The target was the RNase H type-1 domain of the Gag-Pol polyprotein from Gibbon ape leukemia virus.

Target sequence: LPGVPTWYTDGSSFITEGKRRAGAPIVDGKRTVWASSLPEGTSAQKAELVALTQALRLAEGKNINIYTDSRYAFATAHIHGAIYKQRGLLTSAGKDIKNKEEILALLEAIHLPRRVAIIHCPGHQRGSNPVATGNRRADEAAKQAAL

Starting minibinder sequence: QEEEALDLLLSDLIALAKGLGWSKKQIERFRRFFQRARHDPNFVRFIELITQELKKIDDEANQ

Predicted complex (target, then binder):
Amino acid sequence: LPGVPTWYTDGSSFITEGKRRAGAPIVDGKRTVWASSLPEGTSAQKAELVALTQALRLAEGKNINIYTDSRYAFATAHIHGAIYKQRGLLTSAGKDIKNKEEILALLEAIHLPRRVAIIHCPGHQRGSNPVATGNRRADEAAKQAAL
Amino acid sequence: QEEEALDLLLSDLIALAKGLGWSKKQIERFRRFFQRARHDPNFVRFIELITQELKKIDDEANQ
Repeated sequence: LPGVPTWYTDGSSFITEGKRRAGAPIVDGKRTVWASSLPEGTSAQKAELVALTQALRLAEGKNINIYTDSRYAFATAHIHGAIYKQRGLLTSAGKDIKNKEEILALLEAIHLPRRVAIIHCPGHQRGSNPVATGNRRADEAAKQAAL
Repeated sequence: QEEEALDLLLSDLIALAKGLGWSKKQIERFRRFFQRARHDPNFVRFIELITQELKKIDDEANQ
């Protein structure tokens, strides 16, 4: 969306001192808008879903662009979002889905912004353009939030 | 890494397909399509192709 604020999300999960720690941030071009540690044991893919969901929740009623470098989170929002709209996904369907609760939360949160674009960017880009810089800032914030 | 993300996505979609009542043949058709399409260097196009195929099979399953 042209002319609207842009946020960058990320999720990090790593093992330190025998514990799996995870963090989820939302940053803009200047600062960390929001960040939190996530429960011990949170996987990287779950952390990415949580981060994107929180960005959508904080964007309630706003027009916004949200970048993610997560192929899983991006694909989940678009593919499950499409079939959910068409079918009205039943809570009993897909009982073996590993991150079912997180996926359902994401799909509910997609409707909260007034207008939103969820945009995939390659992770770990080295350039000085806004997207590469924003993604690197999100990555750093995720690691800090997880500690 | 990237392969793990797509493997998890496929697993989620197969689980969903079973819950939607797809036949075994429909599930295998989708699985084969996914595995071929995942090699597309354009990630957004890959997602669009998967979305379209999923909707097509689901429409057929409801006939």

All structures and binding outcomes here were computed predictions, not experimental measurements.

## Variant 1

A5M and L9Y changed binder helix 1, and I47M helix 3. Ala5 had touched target Tyr72, while Leu9 and Ile47 shared target Ala75 and Ile79. The combination was predicted to reduce affinity sharply and was dropped. No reliable complex emerged, perhaps because the new side chains crowded this closely packed patch.

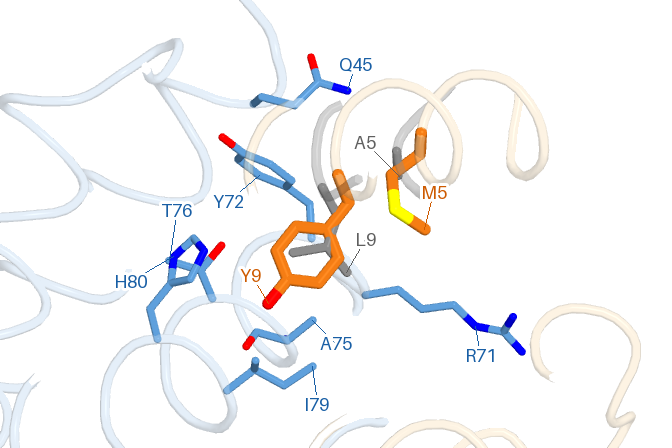
L9Y and A5M near target Tyr72, Ala75 and Ile79, with old side chains gray, new ones orange and target residues blue. The close-ups each come from a single predicted structure, whose polar contacts are dashed; the text counts only contacts that most of the models share.

## Variant 2

A5T, L9S, A15Q and I50Y replaced nonpolar binder residues. On the target, Ala5 had met Tyr72, Leu9 and Ile50 had shared Ile79, and Ala15 had touched Asp96 and Ile97. Predicted binding strength was far below that of the starting design, which stayed. The binder could not be placed with confidence; disrupted packing around target Ile79 was one possible cause.

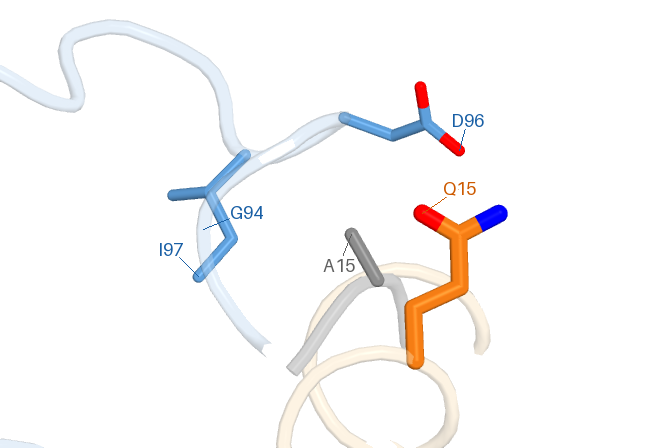
A15Q beside target Gly94, Asp96 and Ile97.

## Variant 3

D12W replaced a hydrogen-bond partner of target Tyr72. It came with L20F, F43L and L54F, at binder positions touching target Arg87, Phe74 and Ile83, respectively. Modelled binding deteriorated greatly, and the start was retained. Trp12 hydrogen-bonded to target His80 and reached Ile103, but binder Leu9 lost target Ala75. The added bulk may have unseated helix 1.

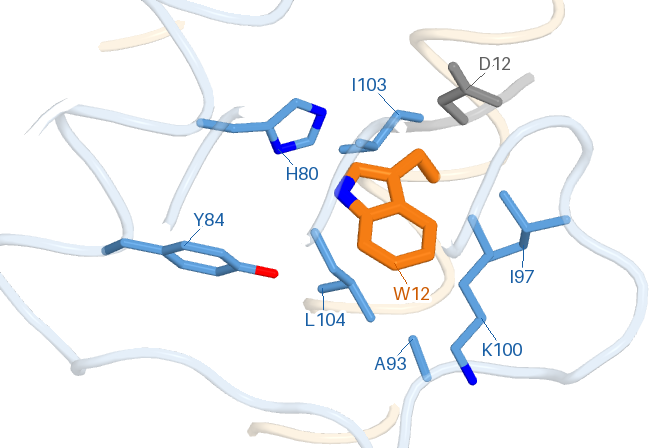
D12W among target His80, Ile97, Ile103 and Leu104.

## Variant 4

K25A changed a helix 2 residue without lasting target contact, and N62Q a helix 3 residue that grazed target Arg87. Against the start, this variant was predicted to bind tighter, and it became the best design so far. Ala25 stayed off the interface, whereas Gln62 rested against Arg87. The longer amide's reach plausibly helped, though neither replacement was tested alone.

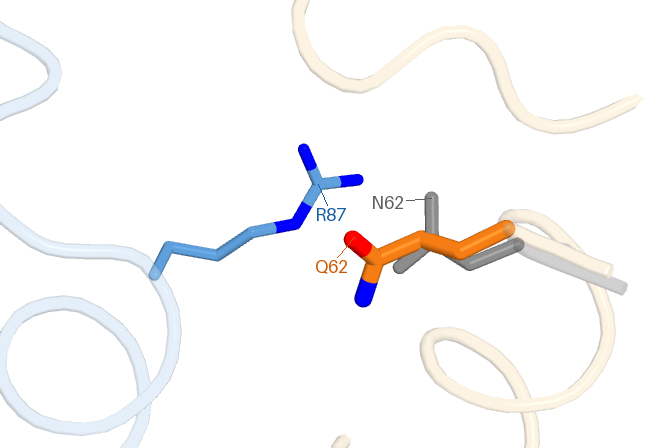
N62Q beside target Arg87.

## Variant 5

L8F, D12L, L16S and I47W came together. Binder Leu8 and Asp12 had engaged target Tyr72, Leu16 had brushed target His80 and Ile97, and Ile47 had sat against target Phe74, Ala75 and Ile79. With these replacements the binder was expected to bind far worse, so none was kept. No dependable pose was found. Tryptophan may have been too large at 47, and leucine could not supply Asp12's side-chain hydrogen bond.

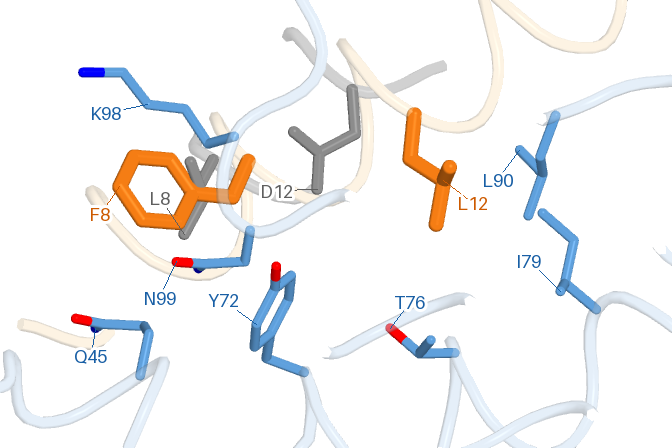
D12L and L8F near target Gln45, Tyr72 and Lys98.

## Variant 6

L6I, I47V and K55L altered binder Leu6, which skimmed target Arg71; Ile47, on target Phe74, Ala75 and Ile79; and Lys55, on target Ala82 and Gln86. In the modelled complex this was an affinity-enhancing change, and all three were carried forward. Ile6 and Val47 kept the same partners, while Leu55 added target Ile83, as did binder Leu20. Leucine probably suited that nonpolar surface better than lysine, although its contribution was not isolated.

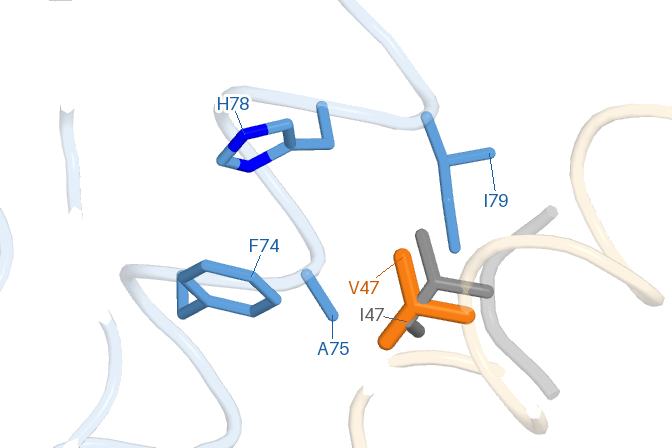
I47V against target Phe74, Ala75, His78 and Ile79.

## Variant 7

E2N, A5G and D12N changed helix 1, where Glu2 touched target Arg71, Ala5 grazed target Tyr72 and Asp12 hydrogen-bonded to it; I27V lay off the interface. Predicted binding strength seemed slightly higher, making this the best design so far. Asn12 now hydrogen-bonded to the backbone of target Lys98, while the other replaced positions kept their partners or lack of them. An amide can donate hydrogen bonds where aspartate cannot, which may explain the small gain.

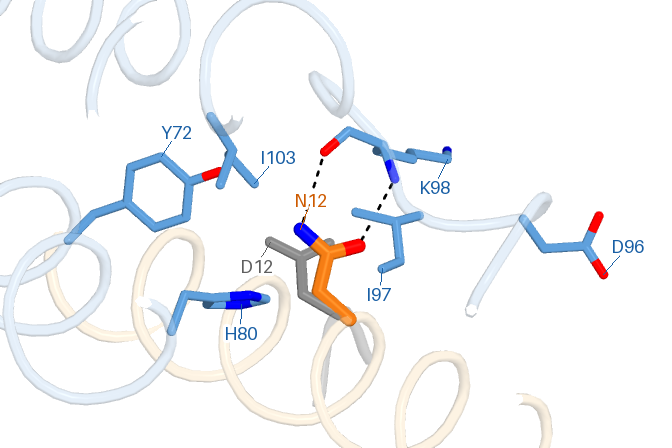
D12N near target Tyr72, Ile97 and Lys98.

## Variant 8

L8A shortened a binder residue lying against target Gln45, Tyr72 and Lys98, and V44I enlarged one on target Phe74. Computed binding remained comparable, and neither was adopted. Ala8 retained only Tyr72, and Ile44 stayed on Phe74. New packing by binder Ala15, Leu16 and Leu20 on the target loop bearing Ala93 and Ile97 may have offset the loss.

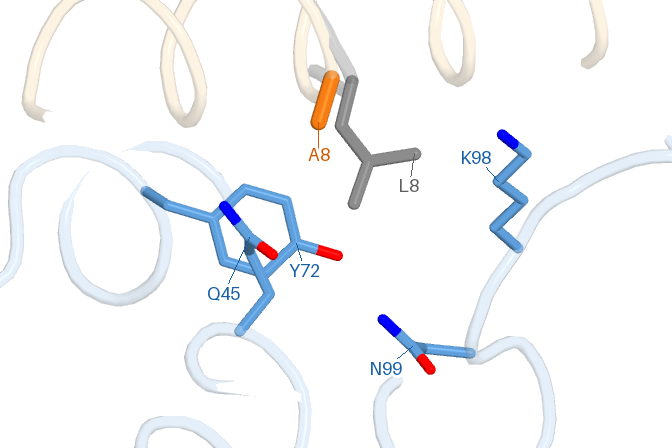
L8A near target Gln45, Tyr72 and Lys98.

## Variant 9

L13M, F43E, V47Y and L55M changed hydrophobic binder residues. On the target, Leu13 and Val47 had shared Ile79, Phe43 had covered Arg71, Phe74 and His120, and Leu55 had met Ile83. The variant was predicted to bind much more weakly than the best design so far and was discarded. Its placement was uncertain, but a charge at 43 and a large ring at 47 were plausible liabilities.

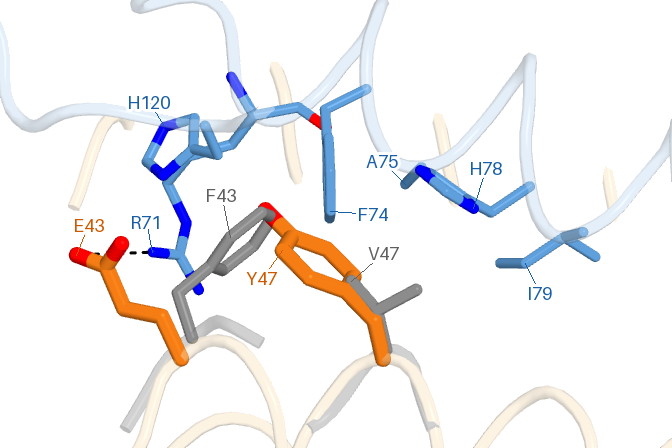
V47Y and F43E near target Arg71, Phe74, Ile79 and His120.

## Variant 10

G5K, V47R and L55I replaced binder Gly5, loosely beside target Tyr72; Val47, on target Phe74, Ala75 and Ile79; and Leu55, on target Ala82, Ile83 and Gln86. Given these, the binder was expected to bind far worse, and they were set aside. Lys5 formed a salt bridge with target Glu48, but Ile55 kept only Ile83, and both Arg47 and binder Leu9 lost target Ala75. Arginine probably fitted this nonpolar patch poorly.

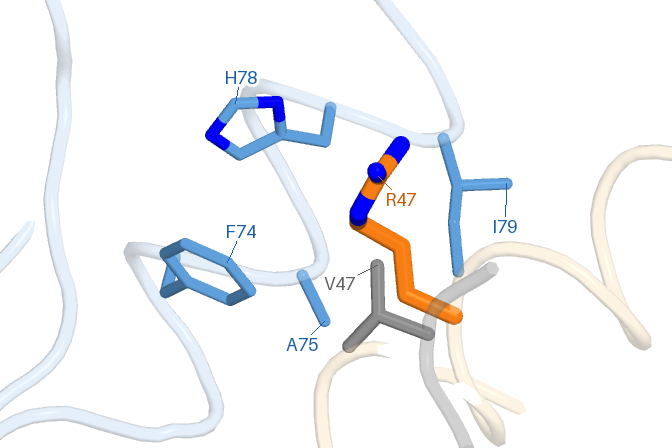
V47R beside target Phe74, Ala75, His78 and Ile79.

## Variant 11

N12W, F43E and T51D affected binder Asn12, bonded to the target Lys98 backbone; Phe43, against target Phe74; and Thr51, brushing target Ile79. The set was computed to be strongly affinity-reducing and was not kept. The binder shifted: Trp12 reached target Gln86, Glu43 paired with target Arg71, and Asp51 hydrogen-bonded to the target Gly81 backbone. These contacts apparently could not make up for the original fit, including that of binder Leu13 on target His80.

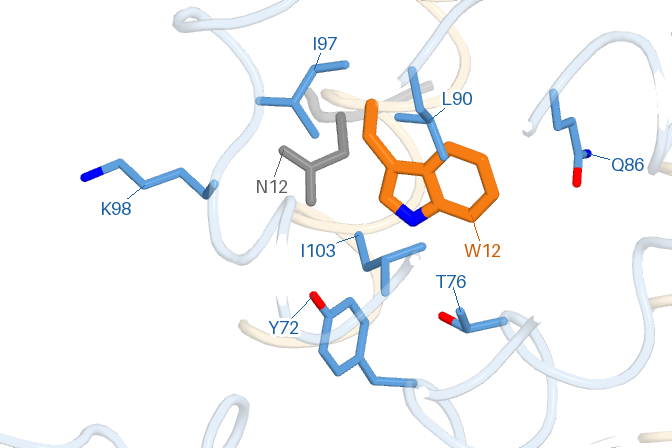
N12W among target Thr76, Gln86, Ile97 and Ile103.

## Variant 12

G5I, F43S and D58N replaced binder Gly5, near target Gln45 and Tyr72; Phe43, on target Arg71, Phe74 and His120; and Asp58, salt-bridged to target Arg87. Modelled binding strength was far lower, leaving the best design so far unchanged. Ile5 packed against Tyr72 and Ser43 hydrogen-bonded to His120, but the salt bridge vanished and binder Leu9 and Leu13 left target Ile79. Lost hydrophobic packing and charge pairing likely both mattered.

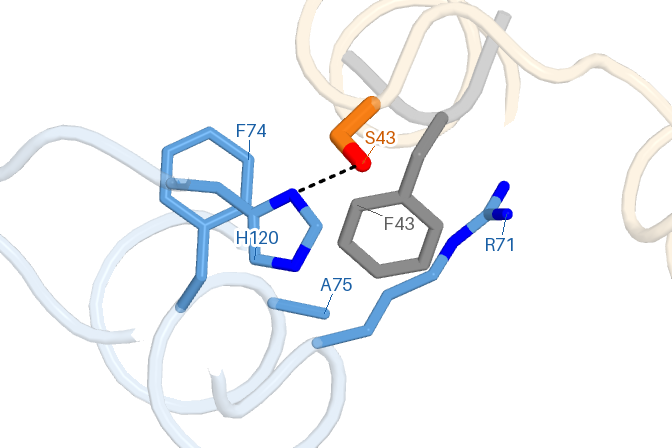
F43S near target Arg71, Phe74 and His120.

## Variant 13

Q1W changed the binder's first residue, which had no stable partner, and L55Q the leucine on target Ala82, Ile83 and Gln86. Predicted binding deteriorated sharply, and both were dropped. Trp1 reached target Arg71, while Gln55 retained only Gln86. This supported a need for nonpolar packing at 55, though the tryptophan could also have contributed.

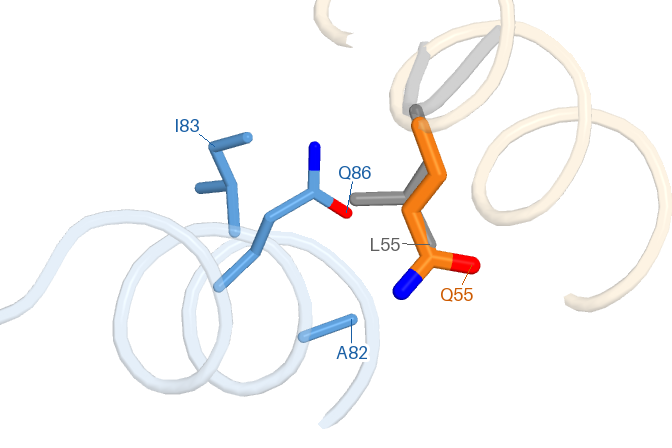
L55Q beside target Ala82, Ile83 and Gln86.

## Variant 14

I6L and S11E changed helix 1, where Ile6 touched target Arg71 and Ser11 had no regular partner. The variant and the best design so far were predicted to bind about equally, so the latter stayed. Glu11 formed a salt bridge with target Lys98, while Leu6 left Arg71 and binder Leu55 and Asp58 lost target Gln86. Gains and losses may have cancelled.

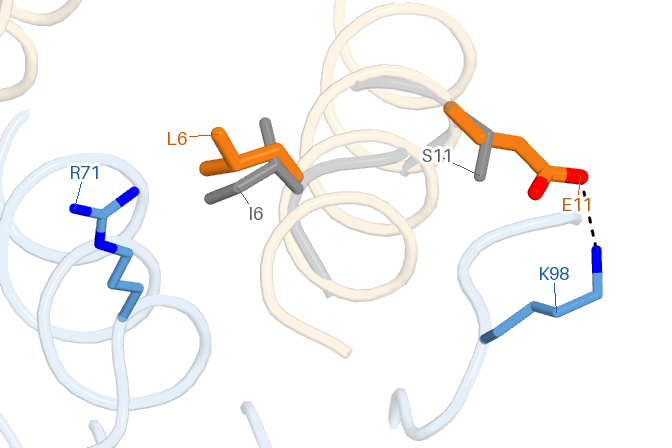
S11E and I6L with target Arg71 and Lys98.

## Variant 15

L8M and L54Y replaced binder Leu8, against target Gln45, Tyr72 and Lys98, and Leu54, against target Ile83. With this pair the binder was expected to bind much worse, and neither was retained. The modelled pose was unreliable. Since position 8 had tolerated alanine, tyrosine crowding Ile83 seemed the likelier cause, without clearing methionine.

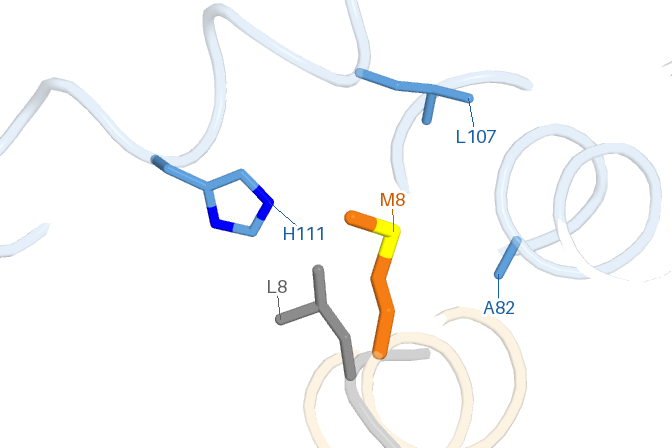
L8M, with the old binder laid onto the new pose, near target Ala82, Leu107 and His111.

## Variant 16

L13Q changed the helix 1 residue on target Ile79 and His80. In helix 3, L55H, D59Q and Q62Y changed residues beside target Ile83, Gln86 and Arg87, respectively. Together they were predicted to reduce affinity greatly and were rejected. His55 still met Ile83 and Tyr62 still met Arg87, but Gln13 and binder Leu9 lost Ile79. A polar residue at 13 may have loosened that hydrophobic cluster.

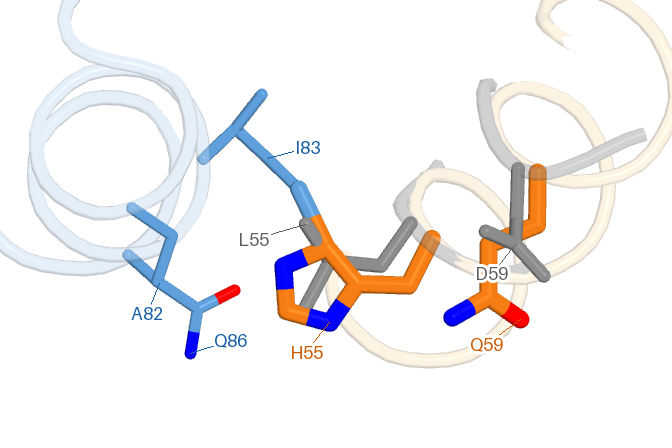
L55H and D59Q near target Ala82, Ile83 and Gln86.

## Variant 17

Q1S, A15G and Q62R replaced the binder's unengaged Gln1, Ala15 on target Asp96, and Gln62 on target Arg87. Computed binding strength seemed level with the best design so far, which was retained. Ser1 and Gly15 only skimmed the target. Arg62 still lay against Arg87 despite their like charges, suggesting some tolerance at this end of helix 3.

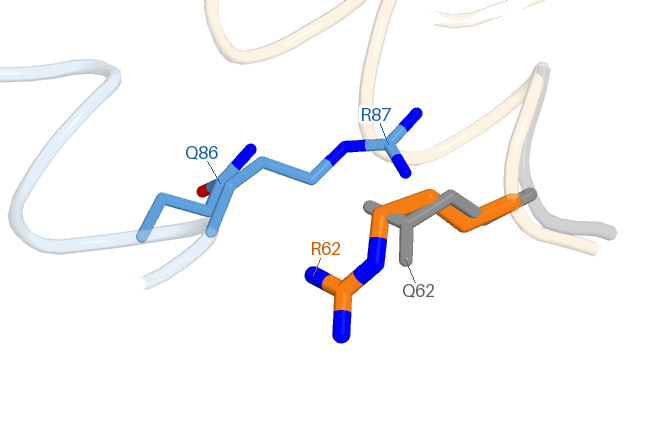
Q62R beside target Gln86 and Arg87.

## Variant 18

N2D, L8F and L16I changed helix 1 residues on target Arg71, Tyr72 and Ile97, respectively, and T51L a helix 3 residue grazing target Ala82. Modelled binding deteriorated greatly, so the set was dropped. Those partners were kept, and Ile16 added target His80 and Leu90, but binder Leu9 lost target Ala75 and Leu13 lost His80. The contacts did not clearly explain so large a decline.

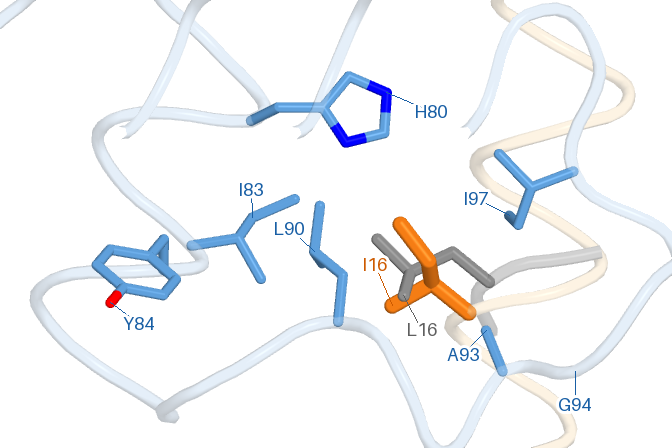
L16I among target His80, Leu90 and Ile97.

## The final design and what the target favors

The best design overall was variant 7, predicted to bind far better than the start, with a confidently modelled interface. It carried E2N, A5G, L6I, D12N, K25A, I27V, I47V, K55L and N62Q.

Final sequence: QNEEGIDLLLSNLIALAKGLGWSKAQVERFRRFFQRARHDPNFVRFVELITQELLKIDDEAQQ

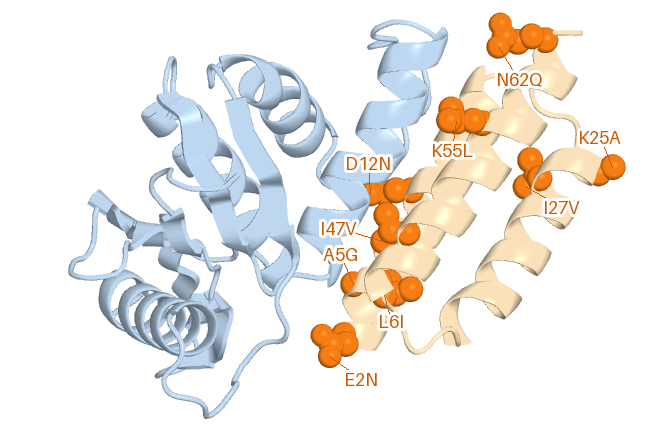
The whole final complex, with the target pale blue, the binder pale orange and side chains that differ from the start as orange spheres.

Because replacements came in groups, preferences at single positions remained inferences. The predictions favored an aliphatic face on binder helices 1 and 3: Leu9, Leu13, Val47 and Ile50 around target Ile79, and Leu54 and Leu55 on target Ile83. Beside it, binder Phe43 supplied a ring against target Arg71, Phe74 and His120.

At the edges, they favored a small polar residue at binder position 12, with asparagine bonding to the target Lys98 backbone. Target Arg87 was best met by an acidic residue at 58 and a long polar side chain at 62. Smaller residues were tolerated at binder positions 8 and 15.

The predictions argued against side chains bulkier or longer than isoleucine at 47, aromatics at 8 or 54, large hydrophobic residues at 12, and polar residues at 9, 13, 43 or 55. Above all, they favored preserving the packing on target Ala75, Ile79, His80 and Ile83 over adding salt bridges or hydrogen bonds at its expense.